The starting design was an antibody Fv, seated on the small ubiquitin-related modifier of the Closterium peracerosum-strigosum-littorale complex. Nothing described here was made or assayed; structures and binding effects alike were computed.

Target: MAEGKQAKVEAITLKVVAQDGTEVSFKVKPKTKFSKLFQAYSDRKGFKLDTMRFLYHGDRVLGDNTPAELGIEDNDHIEVMVEQLGGGRHSQQQYLVR

Starting design: VH: EVQLVESGGGVVQPGGSLRLSCVASGFTDIRNGANWVRQAPGKGLEWVAFVNHKGNVKYYAESVRGRFTISRDDSKNTVFLQMDSLRPEDTAIYYCAKKDYQKIRGLILEEGDHWGQGTLVTVSS VL: QSALTQPASVSGSPGQSITISCTGTSSDDYSIEYVSWYRQHPGEAPKAIIFDNSYRASGISNRFSGSKFGNTASLTISGLQAEDEADYYCAAEAAKMKRLFGGGTKVTVL

Predicted starting complex, target first:
Amino acid sequence: MAEGKQAKVEAITLKVVAQDGTEVSFKVKPKTKFSKLFQAYSDRKGFKLDTMRFLYHGDRVLGDNTPAELGIEDNDHIEVMVEQLGGGRHSQQQYLVR
Amino acid sequence: EVQLVESGGGVVQPGGSLRLSCVASGFTDIRNGANWVRQAPGKGLEWVAFVNHKGNVKYYAESVRGRFTISRDDSKNTVFLQMDSLRPEDTAIYYCAKKDYQKIRGLILEEGDHWGQGTLVTVSS
Amino acid sequence: QSALTQPASVSGSPGQSITISCTGTSSDDYSIEYVSWYRQHPGEAPKAIIFDNSYRASGISNRFSGSKFGNTASLTISGLQAEDEADYYCAAEAAKMKRLFGGGTKVTVL
């Protein structure tokens, strides 16, 4: 399966999961900068870019990163922490039991 | 409690090799990236290398690229740094650093890096 | 030469507040977006005190606060105490997972 030196540009499906559990799926090419995905997510959900942080397995995803740089594969997910949704905690880890 | 323990440091001649290990324990989820950072005697901190959660993405400081190899073995909760073609300027305490990342009942718990106590590498003739 | 500029030293008397600056250079491709601060007591490993510009790491006193404006981050230590005497490093995330460290600031409590 090593054929294809002149690679087809293959889009991958990347799921963006917010802290409230909602998911939005995007088709992106592996070399597309994440700033494009972040803007698309901002436009769809109405959140301002500067109120969102994107994480891939706990590592921050910067706008200048690409899926290829981070080793992201088809059907991987990225978590987004959105100030307007709450629920996320920095330092002093706590949770409430209902 | 979260703990990182580095080992494998020692004294080696220029041109020699060493393999460092960083064993993680007490982490809720070890599936995130890890870094090596070094500190030469009397100097500041210098980032050395990064490996992602799967081990398939690796980045290096220019000063070590081509000589050092970072890797991980999650079955042993261990991150490695293979150091080849060592030079006197590689003399330093080598630290590993990584976050504990967890999601509990819909909450994302974020925190700063945890660091080990370091292992000393001395490259001298 | 560090990509992040910190003063070499800062001093203060017990009970005072001090501020350590961390400024990114504009001479390369890096932009600083998320700044962390580390404290290192003599003979010890660095310990995280601030991450994501302003969030305190677990177990860190509220006497420590961080902020970022433009290309300059600041660490403020209020109510200065003897145990605050240490070296302090800022760090920033850069593209391609690089981490940039400042040169370090020695804090002396007079």

Numbering runs sequentially along each chain. Antibody residues are marked HC (heavy chain) or LC (light chain); unmarked residues are the target's.

CDR-H2 lay against Tyr56, His57 and the stretch from Glu69 to Asp76. CDR-H3 reached the strand residues Arg53, Leu55, Glu79 and Met81, while the light chain covered Asp59, Arg60 and Leu62. Each design was compared with the best so far, the incumbent.

## Design 1

The first design was HC Lys103His + LC Tyr55Phe + LC Ser58Leu. HC Lys103 had paired with Glu79, LC Tyr55 had rested on His90, and LC Ser58 had no steady partner. Of the two, the incumbent was the better predicted binder. The variant could not be placed reliably; trading lysine for a mostly neutral histidine may have contributed.

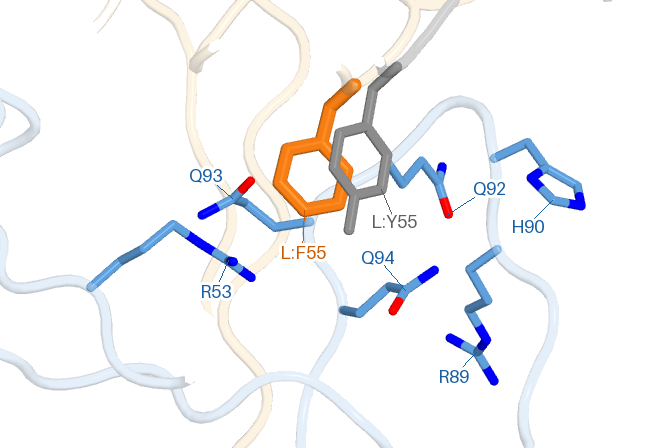
LC Tyr55Phe near Arg89 and His90, with the old side chain gray, the new one orange and target residues blue. These views use one predicted model apiece and draw its polar contacts as dashes; only those that persist from model to model count as bonds in the text.

## Design 2

HC Lys54Arg replaced a lysine that formed salt bridges with Glu73 and Asp76 and hydrogen-bonded to the Gly71 backbone. The variant was expected to keep about the incumbent's affinity and was not adopted. Arginine preserved these interactions and also packed against Glu73, suggesting that this acidic patch accepted either cation.

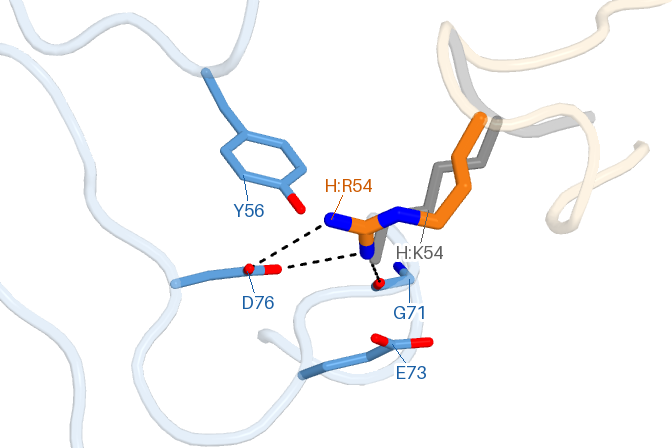
HC Lys54Arg among Gly71, Glu73 and Asp76.

## Design 3

HC Asn52Ser + LC Asp52Ser + LC Lys96Glu altered, respectively, a hydrogen bond to the Leu70 backbone, salt bridges to Arg53 and Arg60, and packing against Glu69. Per the model, the combination probably lowered affinity. Its pose was uncertain, but removing an acid beside arginines and adding one beside a glutamate were both plausible costs.

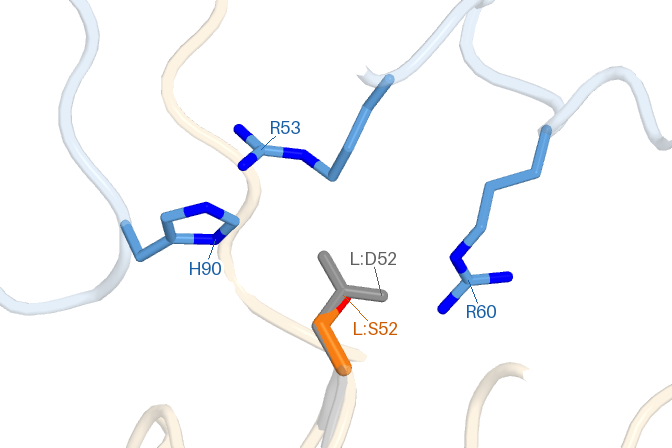
LC Asp52Ser near Arg53 and Arg60, with the variant overlaid on the earlier pose.

## Design 4

HC Arg105Asn changed a CDR-H3 residue that only grazed Tyr95. Neither design was predicted to bind better, so the incumbent stayed. Asparagine found no lasting partner, and the position appeared peripheral.

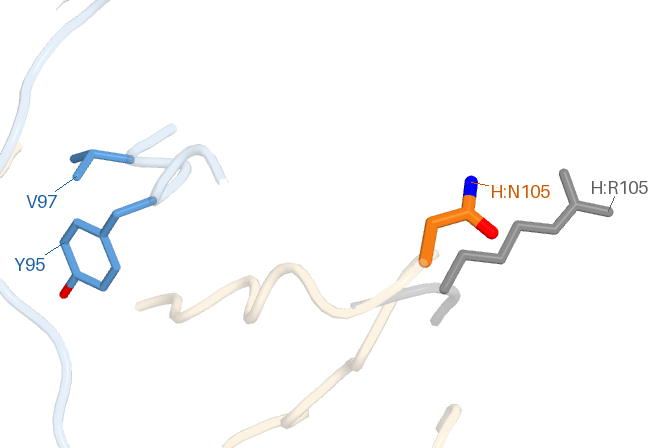
HC Arg105Asn near Tyr95 and Val97.

## Design 5

Next came HC Arg105Ile + LC Tyr34Trp + LC Ser36Asp + LC Lys96Gly. HC Arg105 had brushed Tyr95, LC Tyr34 had lain on Arg60 and Leu62, LC Ser36 had no steady contact, and LC Lys96 had met Glu69. The variant was expected to lose affinity. No dependable pose emerged; crowding by the larger tryptophan was one possible cause.

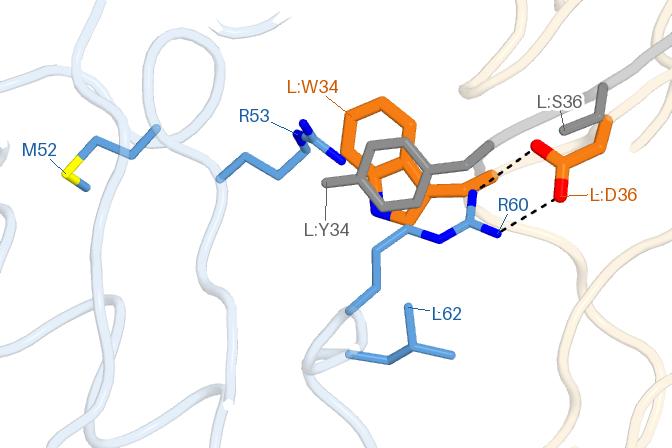
LC Tyr34Trp + LC Ser36Asp near Arg53, Arg60 and Leu62.

## Design 6

This design combined HC Gly33Arg + HC Lys54Leu + HC Tyr101Arg + LC Glu33Phe. HC Gly33 had skimmed His57 and Asp59, and LC Glu33 had skimmed Leu62. HC Lys54 had engaged the acidic patch, while HC Tyr101 had packed on Gly58 and hydrogen-bonded to Glu79. The model indicated a probable drop in affinity. The pose was unresolved, though leucine could not have supplied the lysine's salt bridges.

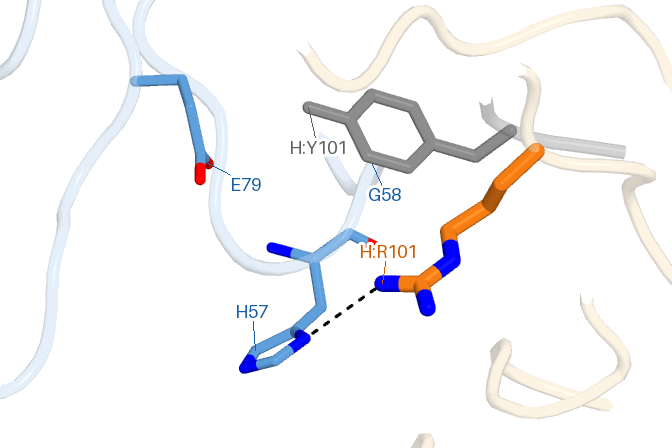
HC Tyr101Arg near His57, Gly58 and Glu79.

## Design 7

HC Val57Asp replaced a CDR-H2 valine that packed against Glu69. The better predicted binder was the incumbent. Although the variant had no reliable pose, repulsion between the new carboxylate and Glu69 was a likely explanation.

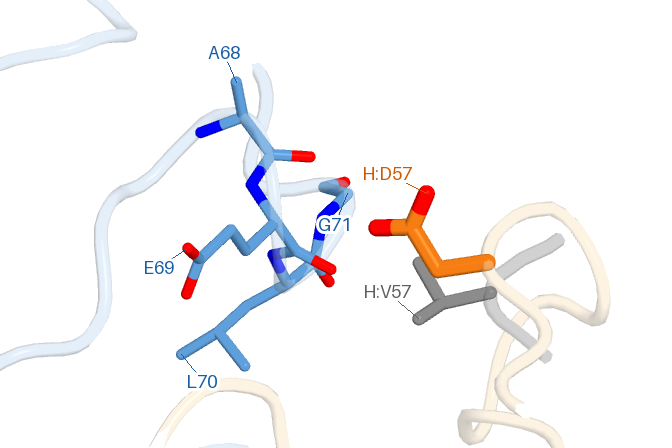
HC Val57Asp beside Glu69 and Leu70.

## Design 8

The mutations were HC Asn32Tyr + HC Asn52Lys + HC Tyr59Phe + LC Tyr34Leu. HC Asn32 had grazed His57, HC Asn52 and HC Tyr59 had hydrogen-bonded to the backbone of Leu70 and Glu69 respectively, and LC Tyr34 had covered Arg60 and Leu62. A loss of affinity was predicted. Placement was uncertain, but disturbing the backbone hydrogen bonds may have mattered, since phenylalanine lacks tyrosine's hydroxyl.

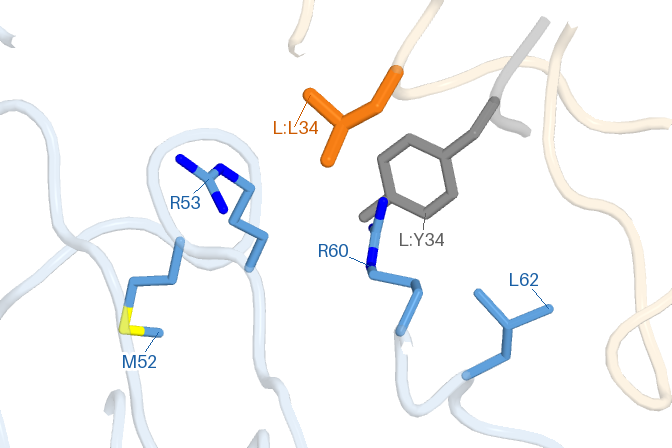
LC Tyr34Leu near Arg60 and Leu62.

## Design 9

In HC Arg31Tyr + HC Lys54Leu + HC Tyr101Arg + LC Ser58Arg, the first and last positions had lacked steady contacts. HC Lys54 had bound Gly71, Glu73 and Asp76, and HC Tyr101 had bound Gly58 and Glu79. Per the model, affinity probably fell. No trustworthy pose resulted. The pair of mutations shared with design 6 came under suspicion, though neither was tried alone.

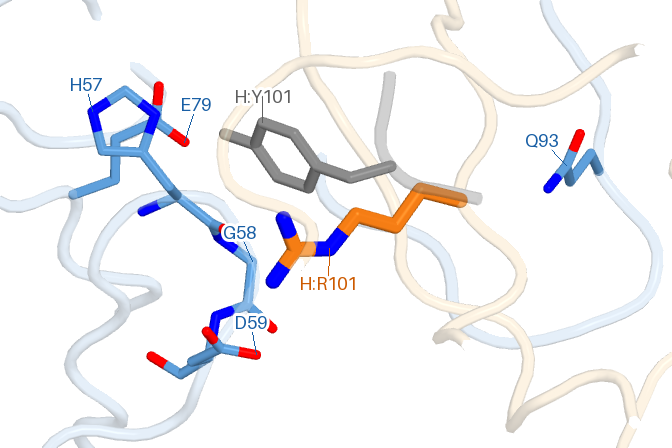
HC Tyr101Arg near His57, Gly58 and Glu79, with the variant superimposed on the earlier pose.

## Design 10

HC Asn32Tyr, alone this time, enlarged a CDR-H1 residue in slight contact with His57. Neither design emerged as the better predicted binder, and the incumbent remained. The variant's pose was doubtful, but the result suggested that design 8's loss involved its other mutations.

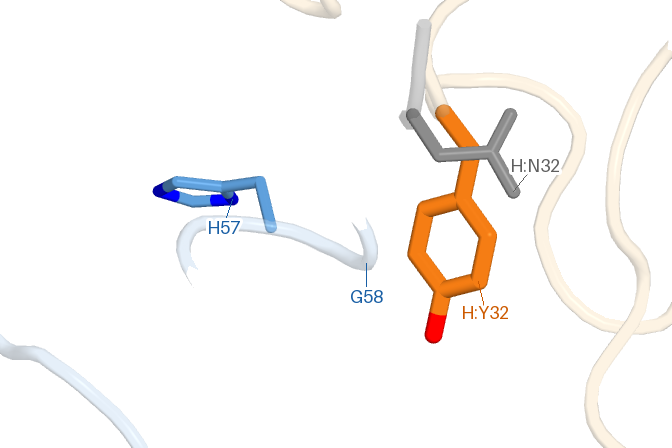
HC Asn32Tyr near His57 and Gly58.

## Design 11

This design carried HC Asn32Lys + HC Tyr101Arg + LC Asp52Gln + LC Ala95Tyr. HC Asn32 had brushed His57, and LC Ala95 had brushed Leu62, Asp64 and Asn65. HC Tyr101 had contacted Gly58 and Glu79, and LC Asp52 had bridged Arg53 and Arg60. The variant was expected to lose affinity. It gave no reliable pose; losing the aromatic ring or the aspartate's charge could have contributed.

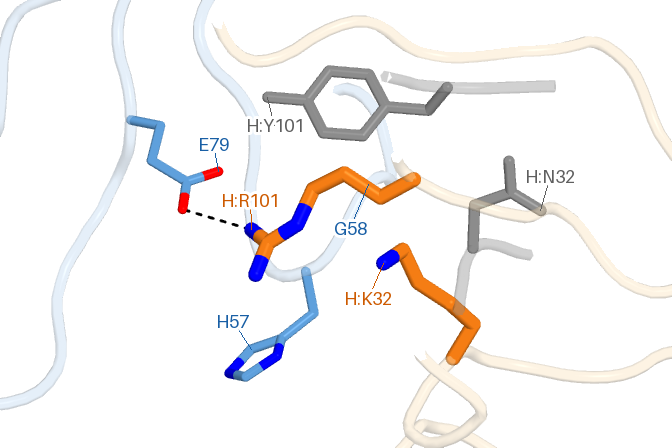
HC Asn32Lys + HC Tyr101Arg near His57, Gly58 and Glu79.

## Design 12

HC Val57Ala shortened the side chain resting on Glu69. Per the model, it probably boosted affinity, and the variant became the incumbent. Alanine packed on Leu70, and new hydrogen bonds joined HC Asp29 to His57, HC Lys54 to Tyr56, and HC Asn56 to the Gly71 backbone. A small, uncharged residue presumably let CDR-H2 settle closer, without the repulsion suspected for aspartate.

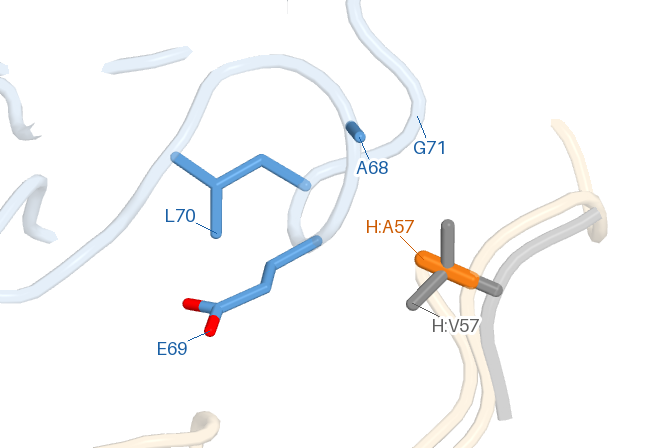
HC Val57Ala beside Glu69, Leu70 and Gly71.

## Design 13

HC Tyr101Thr + LC Asp52Lys + LC Tyr55Phe + LC Met97Arg followed. HC Tyr101 had engaged His57, Gly58 and Glu79, and LC Asp52 had paired with Arg53 and Arg60. LC Tyr55 had rested on His90, and LC Met97 on Leu70. The incumbent was by far the better predicted binder. The variant could not be positioned with confidence; charge reversal beside the arginines was a plausible contributor.

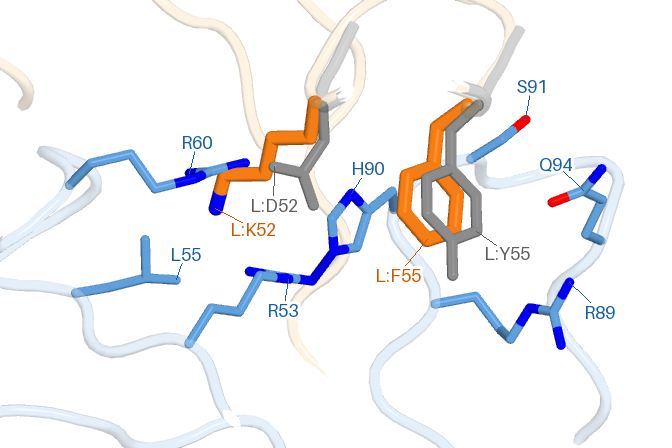
LC Asp52Lys + LC Tyr55Phe near Arg53, Arg60 and His90, with the variant laid over the earlier pose.

## Design 14

HC Leu109Val trimmed a CDR-H3 residue in marginal contact with Arg89 and Tyr95. Predicted affinity stayed about level, and the mutation was not kept. Valine made no steady contact, while LC Tyr55 gained packing on Arg89. The leucine had apparently contributed little in this pose.

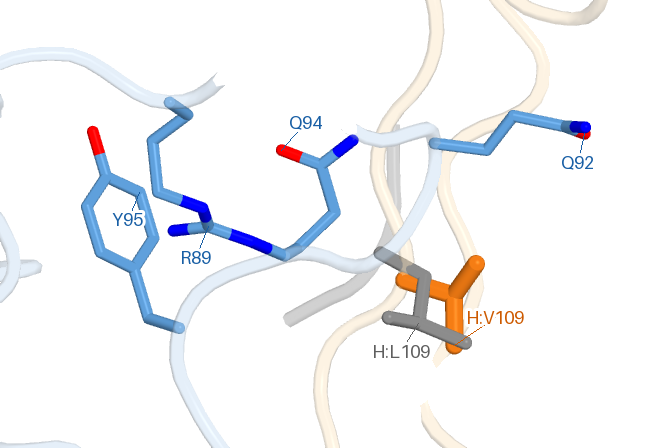
HC Leu109Val near Arg89 and Tyr95.

## Design 15

The mutations were HC Gly33Ser + HC Ile104Phe + LC Met97Asn. HC Gly33 had grazed Asp59, HC Ile104 had grazed Tyr95, and LC Met97 had packed on Leu70. The model indicated a probable rise in affinity, and all three were carried forward.

In a shifted pose, the serine hydrogen-bonded to Asp59, the phenylalanine lay on Gly87, Gly88 and Gln92, and the asparagine hydrogen-bonded to Asn65 and Glu69. Asp59 also gained HC Lys99 and HC Tyr101 as partners but lost HC Phe50, and HC Asp29 released His57. Better polar pairing around Asp59 may have helped, though no mutation could be credited individually.

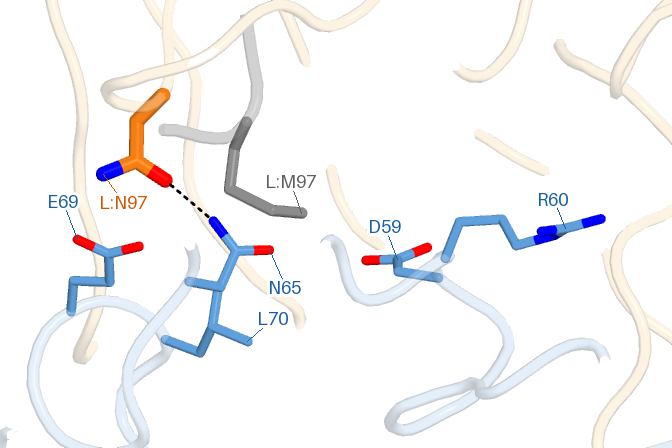
LC Met97Asn near Asn65, Glu69 and Leu70.

## Design 16

Next was HC Gln102Gly + HC Arg105Tyr + HC Ile108Thr + LC Asn97Arg. HC Gln102 had brushed Arg89, and HC Arg105 had brushed Gln19 and Gly87. HC Ile108 had packed on His57, and LC Asn97 had bonded to Asn65 and Glu69. Of the two, the variant was the better predicted binder and became the incumbent.

The pose moved again. The glycine and tyrosine had no steady contacts, the threonine packed on Met81, and the arginine lay along Asp59 and Leu70 while hydrogen-bonding to the Arg60 backbone. HC Tyr101 and HC Lys103 regained Glu79, and HC Phe104 reached Tyr95, although HC Lys99 and HC Tyr101 gave up their bonds to Asp59. The gain may have reflected this overall reseating, since arginine at LC 97 had also featured in the much poorer design 13.

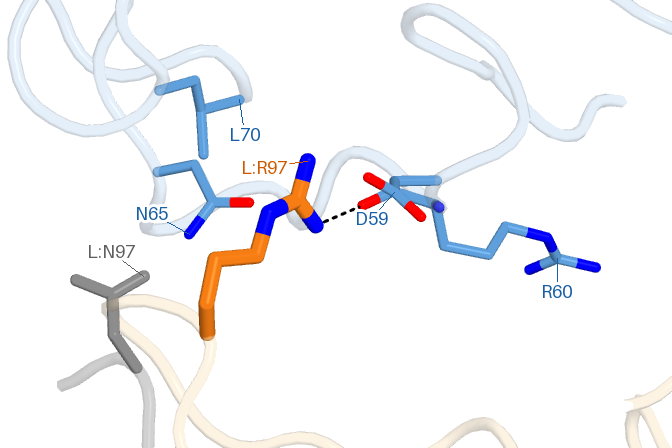
LC Asn97Arg near Asp59, Arg60 and Leu70, with the old binder overlaid on the new pose.

## Design 17

This design was HC Ser33Thr + HC Asn56Asp + HC Phe104Asn + LC Tyr34Phe. HC Ser33 had hydrogen-bonded to Asp59, and HC Asn56 to the Gly71 backbone. HC Phe104 had covered Gln92 and Tyr95, while LC Tyr34 had bonded to Arg60 and packed on it and Leu62. The variant was expected to lose much affinity and was dropped. Its pose was uncertain; lost aromatic packing, a missing hydroxyl and another acid near the acidic patch were all candidate causes.

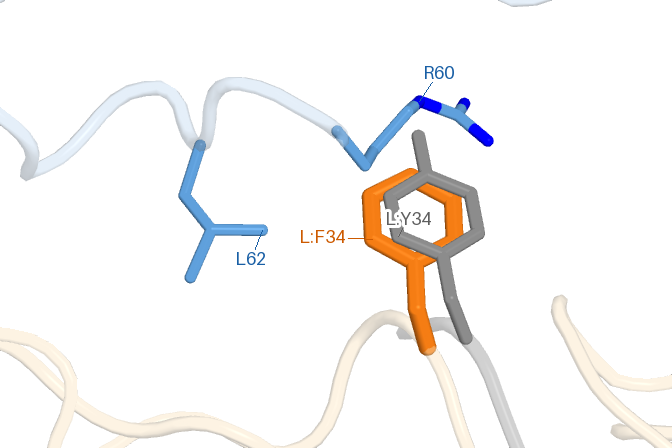
LC Tyr34Phe beside Arg60 and Leu62.

## What the target favored

The best overall was design 16, predicted to bind far better than the start, with moderate confidence in its interface.

Final design: VH: EVQLVESGGGVVQPGGSLRLSCVASGFTDIRNSANWVRQAPGKGLEWVAFVNHKGNAKYYAESVRGRFTISRDDSKNTVFLQMDSLRPEDTAIYYCAKKDYGKFYGLTLEEGDHWGQGTLVTVSS VL: QSALTQPASVSGSPGQSITISCTGTSSDDYSIEYVSWYRQHPGEAPKAIIFDNSYRASGISNRFSGSKFGNTASLTISGLQAEDEADYYCAAEAAKRKRLFGGGTKVTVL

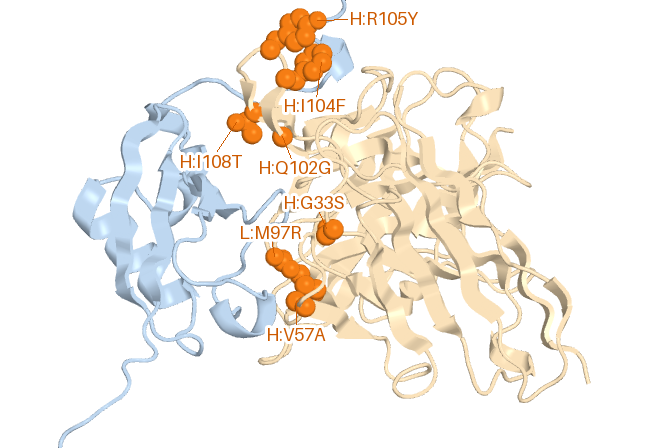
The final complex, with the target pale blue, the binder pale orange and side chains that differ from the start as orange spheres.

The predictions favored charge matched patch by patch: lysine or arginine at HC 54 for Glu73 and Asp76, lysine at HC 103 for Glu79, and acids at HC 110 and LC 52 for Arg53, Arg60 and Arg89. They favored a small, neutral residue at HC 57, with hydrogen-bond donors at HC 52, 56 and 59 along the backbone from Glu69 to Gly71.

Tyrosines at HC 101 and LC 34 combined packing with hydrogen bonding. HC Ser33 at Asp59, HC Phe104 on Gln92 and Tyr95, HC Thr108 on Met81 and LC Arg97 along Asp59 and Leu70 also belonged to the preferred interface, although each arrived in combination.

The clearest thing to avoid was an acid at HC 57. Designs that removed the charge at HC 54 or LC 52, or replaced HC Tyr101 or LC Tyr34, were also consistently predicted to bind worse, though always with other mutations present.